Designing a minibinder against a staphylococcal hydroperoxide resistance protein-like target

A lone phenylalanine, carried on a helix, is the most distinctive residue of this site on the organic hydroperoxide resistance protein-like protein of Staphylococcus aureus. Every structure here is a prediction, and every change in binding is computed from those structures rather than measured.

The target sequence: MAIHYETKATNVGGRKGHVYTDDRALDIDIVSPAQADGKATNPEQLFAAGYASCFNGAFDLILKQNKVRDAHPEVTLTVRLEDDSDSESPKLSVSIDATIKNVISQEEAEKYLQMAHEFCPYSKATQGNINVDLNVNVVD

The starting binder, 65 residues long and with no reliable placement on the target: DDRERLLRLLAILYERGYFTEEDVRDNIALADEDPIQMRMVVDILRYYKNNPEAAAERAAARAAQ

Computed backbone of the complex, before any changes:
């Protein structure tokens, strides 16, 4: 089994603390949303940012492979902490909302979005575990 | 290696009539942009190799452009 990329992140203090990567590309305080002042984050924002970046990477690649020019895809992740029927601790759920320019039909856009969900490493990591809603809108 | 796999999959799809010469060149360029992207391109090409209906649909859609 080959490892193609490996990175590390270290947290001190948990949800009231600090997280950093070895190269310090991420180096930021973790605070509750109630105490955020625009300079700190939380685990749910980090998950949303990573997933949005990974998912749109797959989506953009699929569009390019299918010769869709000038699509300008944008992906928004909504991440929620909600009740888990199986435990006292909460569980994530996700909505993925994409927009692309009106250069393909809504039906084609939906096909490529579903394909992105099949190839995205974050989607593969969550498959069979959390609820992920998918939506795309073709816009001007 | 990954590039050899890429080229083999592209040759198969080209010989089956699903990918044009332009498709081959475009996929090589996309794959060469990044090592992780190379892996994803290989995986998607394998999907088309194993799913001829999807490959035919893609080819038909591109020919209409």
């Amino acid at each position: 089994m080959a490892i193609h990329y490996e990175t590390k992140a270290t947290n001190v203090g948990g949800r009231k603390g600090h997280v950093y990567t070895d190269d310090r590309a991420l180096d930021i305080d973790i605070v509750s949303p109630a105490q955020a002042d625009g300079k700190a984050t939380n685990p749910e924002q980090l998950f949303a940012a990573g997933y949005a970046s990974c998912f749109n990477g797959a989506f953009d690649l699929i569009l390019k492979q299918n010769k869709v020019r000038d699509a300008h895809p944008e992906v928004t992740l909504t991440v929620r902490l909600e009740d888990d029927s199986d435990s006292e601790s909460p569980k994530l759920s996700v909505s993925i909302d994409a927009t692309i320019k009106n250069v393909i039909s809504q039906e084609e856009a939906e096909k490529y979005l579903q394909m992105a969900h099949e190839f995205c490493p974050y989607s593969k990591a969550t498959q069979g575990n959390i609820n992920v809603d998918l939506n795309v809108n073709v816009v001007d | 290696d990954d590039r050899e796999r890429l080229l083999r999959l592209l040759a198969i799809l080209y010989e089956r009539g699903y990918f044009t010469e332009e498709d081959v060149r475009d996929n090589i360029a996309l794959a060469d942009e990044d090592p992780i992207q190379m892996r994803m391109v290989v995986d998607i090409l394998r999907y088309y190799k194993n799913n001829p209906e999807a490959a035919a649909e893609r080819a038909a859609a591109r020919a209409a452009q």

The first mutant, D2H/R58Y, is predicted to be tolerated, with no real change. It alters the binder's first and fourth helices, but the placement stays uncertain, so there are no contacts to interpret. The starting design remains the running best.

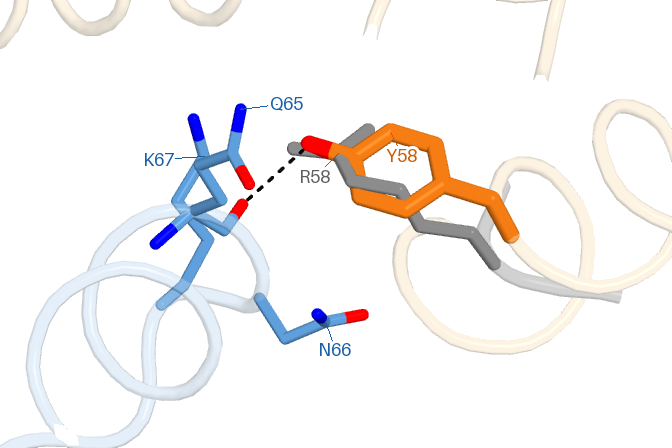
R58Y near target Gln65, Asn66 and Lys67, with the old side chain in gray, the new one in orange and target residues in blue. Throughout, dashed lines are the polar contacts of just the one model drawn; some don't hold up in repeat predictions, and the text doesn't count them.

R58S is predicted to be advantageous and is carried forward. The binder now takes up a defined position, with Ser58 hydrogen bonding to target Asn66. Since neither arginine nor tyrosine achieves this in the starting design, a small polar side chain probably lets the fourth helix settle more easily.

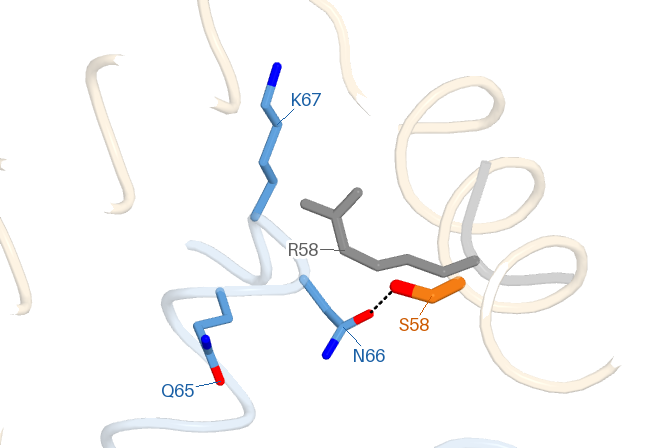
R58S beside target Gln65, Asn66 and Lys67.

In the second helix, E21D/D26L is predicted to be advantageous, and both mutations join the running best. Binder position 21 makes no lasting contact with either acid. At position 26, aspartate only grazes target Lys67, whereas leucine lies against Gln65 and Lys67. The hydrocarbon stems of these polar residues can accommodate a leucine, making it the likelier contributor, though it is not tested alone.

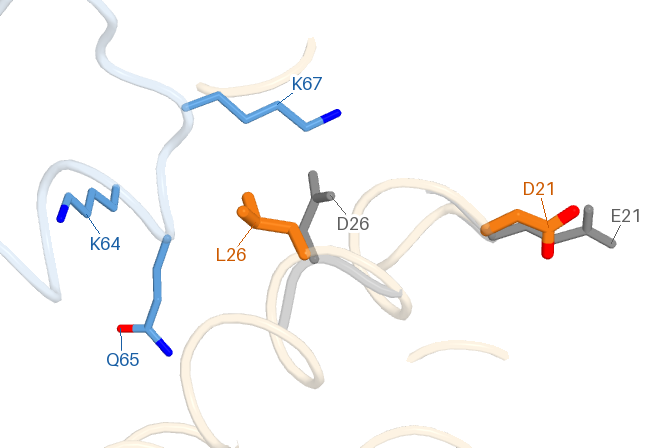
D26L and E21D, shown with target Lys64, Gln65 and Lys67.

L30I/V41A is predicted to be severely damaging. Binder Leu30 had rested on target Leu61, Lys64 and Gln65, and binder Val41 on the same Leu61; now the binder cannot be placed with confidence. Moving a branch point and shortening a side chain plausibly spoil the fit around that leucine, but the blame cannot be divided.

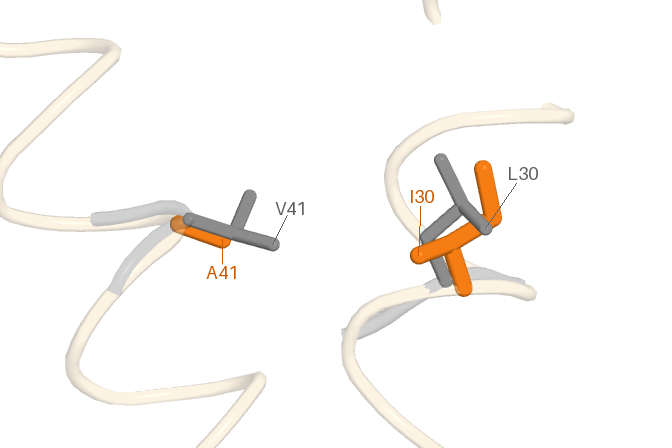
L30I and V41A, with the old binder superimposed on the new pose and no target residue near enough to draw.

For V41Q/S58Q/R62S, the prediction is again severely damaging, with no dependable placement. The mutant puts a polar amide where Val41 met target Leu61, lengthens the side chain that bonded to target Asn66, and removes the arginine lying along target Asn66 and Lys67. Any of these could matter.

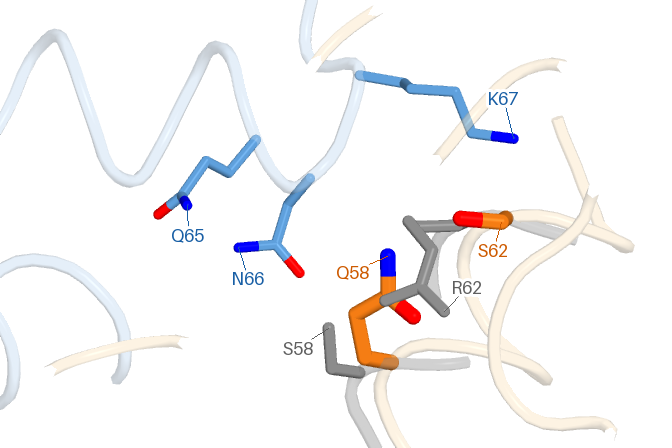
R62S and S58Q near target Gln65, Asn66 and Lys67.

The reversion S58R is predicted to be damaging. Arginine keeps the hydrogen bond to target Asn66, leans on that residue and also bonds to the backbone of target Gln65. Elsewhere, binder Glu22 gains a salt bridge to target Arg69, but binder Leu26 and Arg62 slip off target Lys67, and binder Ile44 moves from target Ile62 to Leu61. The longer side chain seems to buy its local contacts by disturbing the wider fit, and Ser58 stays.

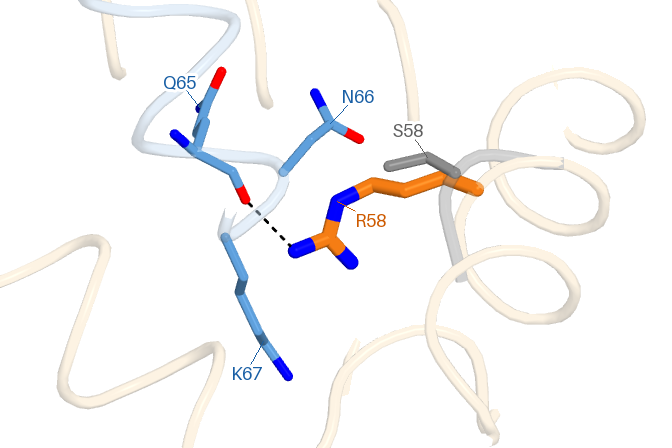
S58R with target Gln65, Asn66 and Lys67.

Q37H/R39Q/Q65K is predicted to be advantageous and becomes the running best. The binder's terminal Gln65 simply lay against target Lys67. Lysine keeps that contact, reaches Val68, hydrogen bonds to the Asn66 backbone and forms a salt bridge with Glu108. Meanwhile, binder His37 only brushes target Leu61, Gln39 lacks the arginine's hydrogen bond to target His4, and binder Ile36 leaves His4. With those contacts fading, the lysine is the most plausible source of the gain.

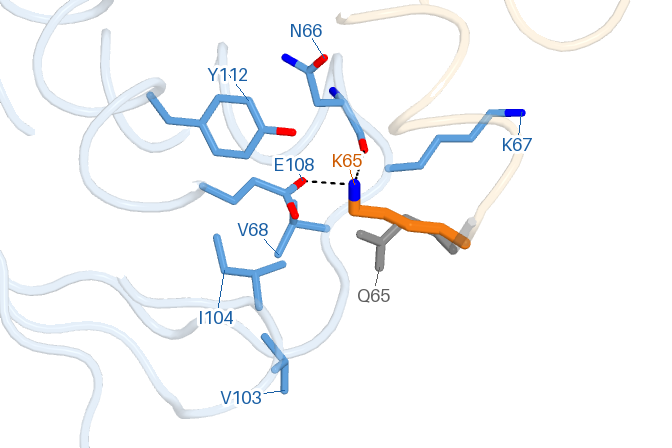
Q65K among target Asn66, Lys67, Val68, Glu108 and Tyr112.

Q39R is predicted to be slightly damaging. Arginine presses against target His4, which glutamine hardly reaches, so the contacts do not explain the small loss. Gln39 is retained.

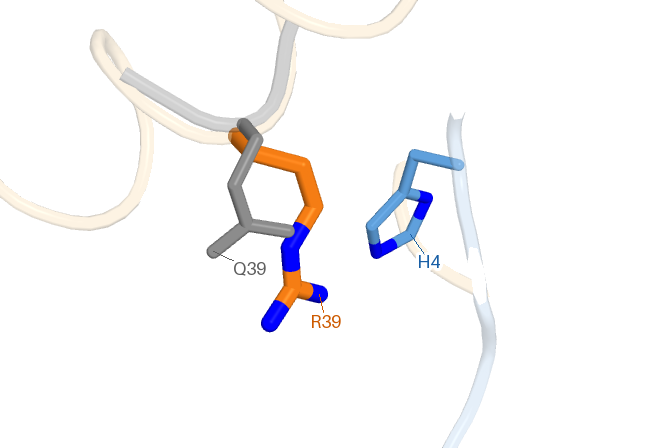
Q39R next to target His4.

The pair Y47F/K65D is predicted to be damaging. Either ring at binder position 47 sits against target Phe119. Aspartate, however, gives up the lysine's contacts with target Asn66, Lys67, Val68 and Glu108 for a salt bridge to Arg69, and binder Leu26 loses target Lys67. A short acid probably suits the neighborhood of Glu108 poorly, although a cost from removing the tyrosine hydroxyl cannot be excluded.

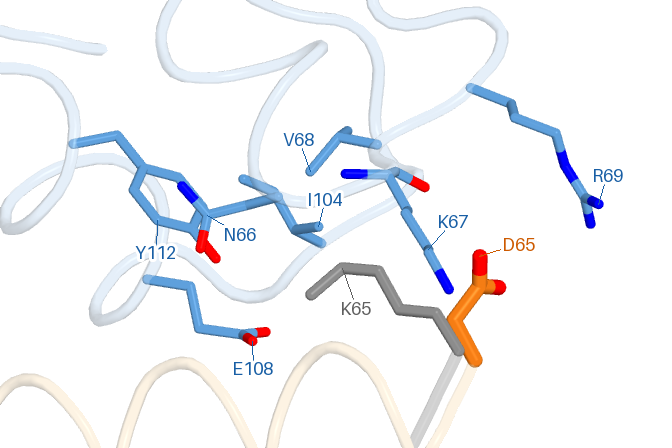
K65D with target Asn66, Lys67, Val68, Arg69 and Glu108.

In the third helix, M40F/I44W is predicted to be strongly damaging. Binder Phe40 keeps the methionine's contacts with target Ala58 and Leu61 but exchanges Phe119 for Pro121. Trp44 spreads beyond target Ile62 and Phe119 to Leu61, Gln65 and Met115. Binder Val41 loses target Leu61, and binder Tyr48 replaces Asn27 in bonding to target Gln65. The rings touch more of the target, yet their bulk may displace neighbors that already fit.

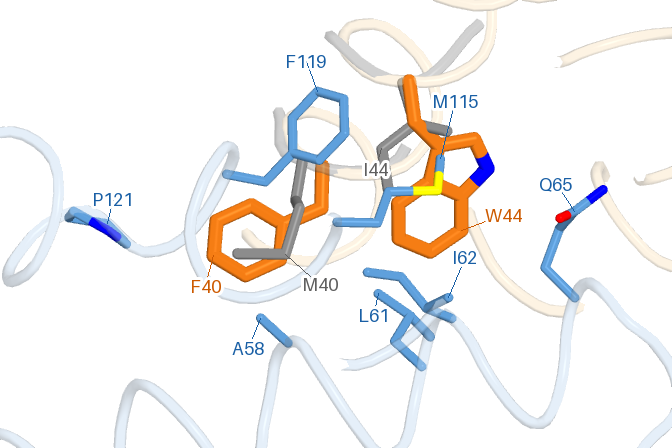
I44W and M40F amid target Ala58, Leu61, Ile62, Gln65, Met115, Phe119 and Pro121.

H37Y/Y48L is predicted to be damaging. Binder Tyr37 makes fuller contact with target Leu61 than histidine did, but Leu48 loses the tyrosine's contact with target Met115. Binder Ile44 shifts from target Ile62 to Met115, Met40 leaves target Phe119, and Asp43 loses its salt bridge to target Lys124. This suggests that the third helix is seated differently, through either mutation or both.

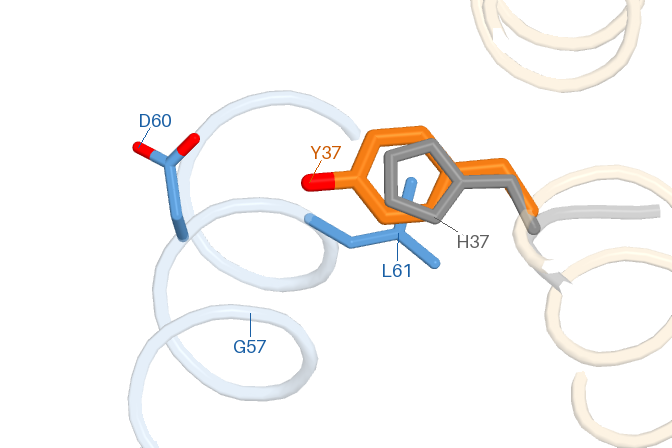
H37Y beside target Gly57, Asp60 and Leu61.

Restoring starting residues with L26D/K65Q is predicted to be severely damaging. Binder Asp26 scarcely meets target Lys67, and binder Gln65 still touches Lys67 but lacks the lysine's hydrogen bond and salt bridge. Binder Glu22, Met40 and Ile44 also shed contacts. The result supports Leu26 and Lys65 as a pair without separating them.

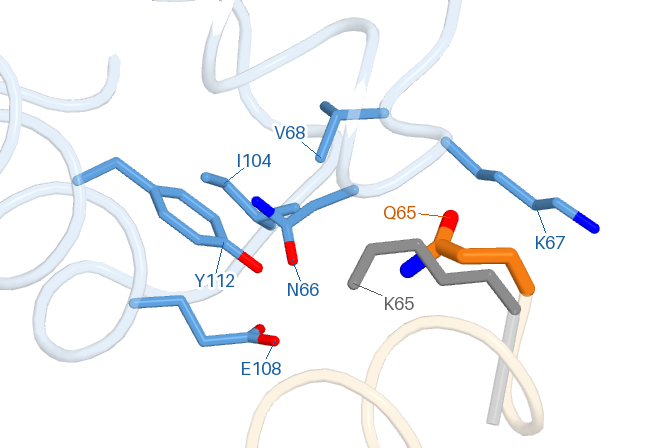
K65Q near target Asn66, Lys67, Val68 and Glu108.

Q39H is predicted to be tolerated, leaving the running best unchanged. Histidine lies against target His4 and hydrogen bonds to it, where glutamine only skimmed it, while binder Leu26 loses target Lys67. As with arginine, closer contact with His4 brings no net benefit.

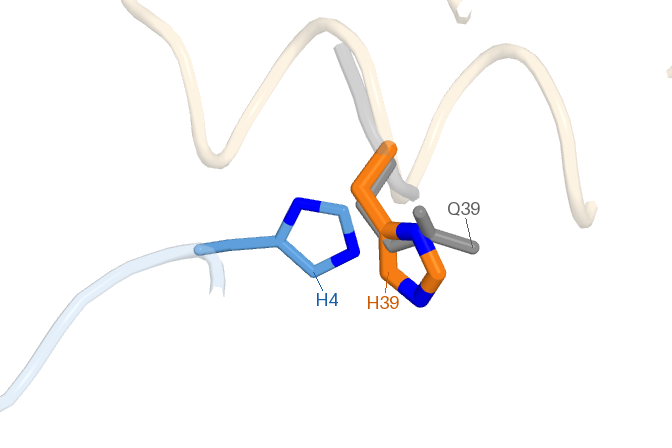
Q39H alongside target His4.

Together, S58R/K65Q are predicted to be strongly damaging. Binder Arg58 again engages target Gln65 and Asn66, but the terminal glutamine has no stable partner, and binder Asn27 loses its hydrogen bond to target Gln65. Because S58R alone costs less, the lysine appears to matter in its own right.

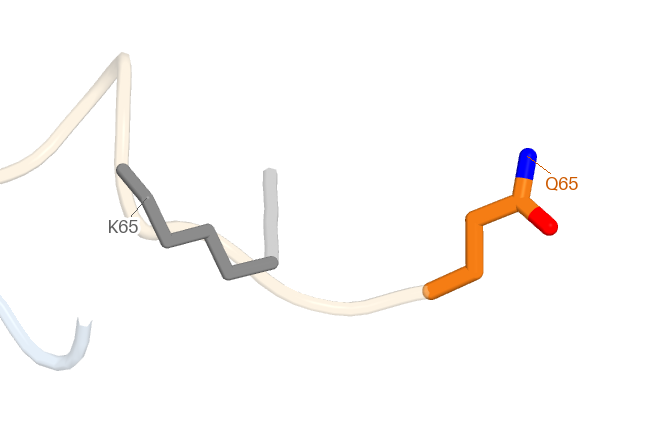
K65Q, with the old binder overlaid on the new pose and no target residue within drawing distance.

R5E/E57A is predicted to be tolerated, making little difference, and is not kept. Binder position 5 has no steady partner with either charge. Ala57 gives up the glutamate's salt bridge to target Lys111, while binder Asn27 settles against target Gln65. That bridge may be worth little, as is common when water competes for the charges.

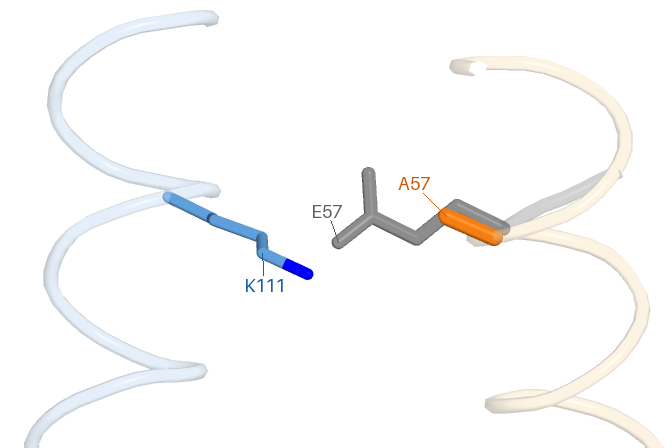
E57A beside target Lys111.

The triple reversion L26D/Q39R/S58R is predicted to be severely damaging. It removes the leucine that covered target Gln65 and Lys67, the glutamine near His4 and the serine bonded to Asn66, and no reliable placement remains. Each arginine was unfavorable alone, and binder Lys65 apparently cannot compensate for the combination.

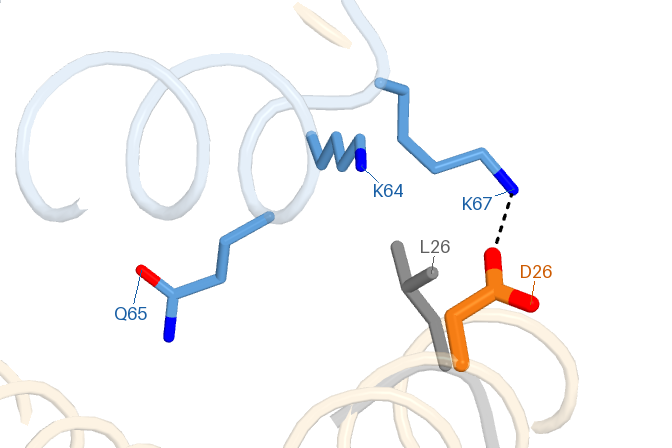
L26D with target Lys64, Gln65 and Lys67.

The best design overall carries E21D/D26L/Q37H/R39Q/R58S/Q65K. It is predicted to be far better than the start, with a moderately confident interface.

Its sequence: DDRERLLRLLAILYERGYFTDEDVRLNIALADEDPIHMQMVVDILRYYKNNPEAAAESAAARAAK

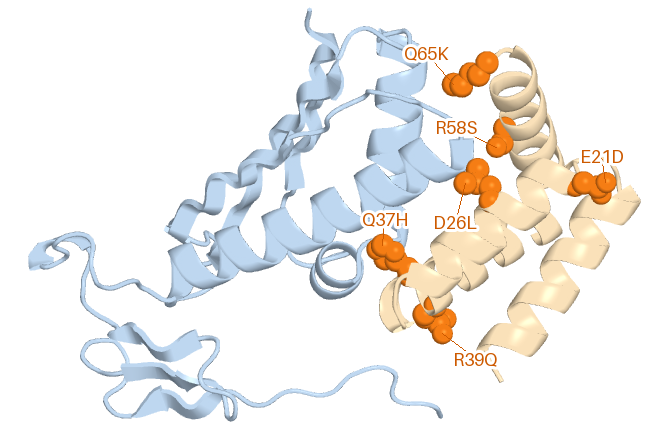
The whole final complex, with the target in pale blue, the binder in pale orange and side chains that differ from the start as orange spheres.

The predictions favor a binder that covers target Leu61, Ile62 and Phe119 with medium-sized hydrophobic side chains, here Leu30, Met40, Val41 and Ile44, and sets aromatic rings at positions 47 and 48 against target Phe119 and Met115. Along target Gln65 to Val68, they favor leucine at binder position 26, a small hydrogen-bonding serine at 58 and a lysine at 65 that reaches target Glu108. In support, binder Glu22 and Asp23 pair with target Lys67, Asp43 pairs with target Lys124, Asn27 bonds to target Gln65, and Arg62 lies along target Asn66 and Lys67. Contacts with target His4 and Lys111 seem to offer little. The predictions argue against arginine at binder position 58 and, on the evidence of combined mutations, against bulky rings at 40 and 44, a smaller or polar residue at 41, and aspartate at 26 or 65.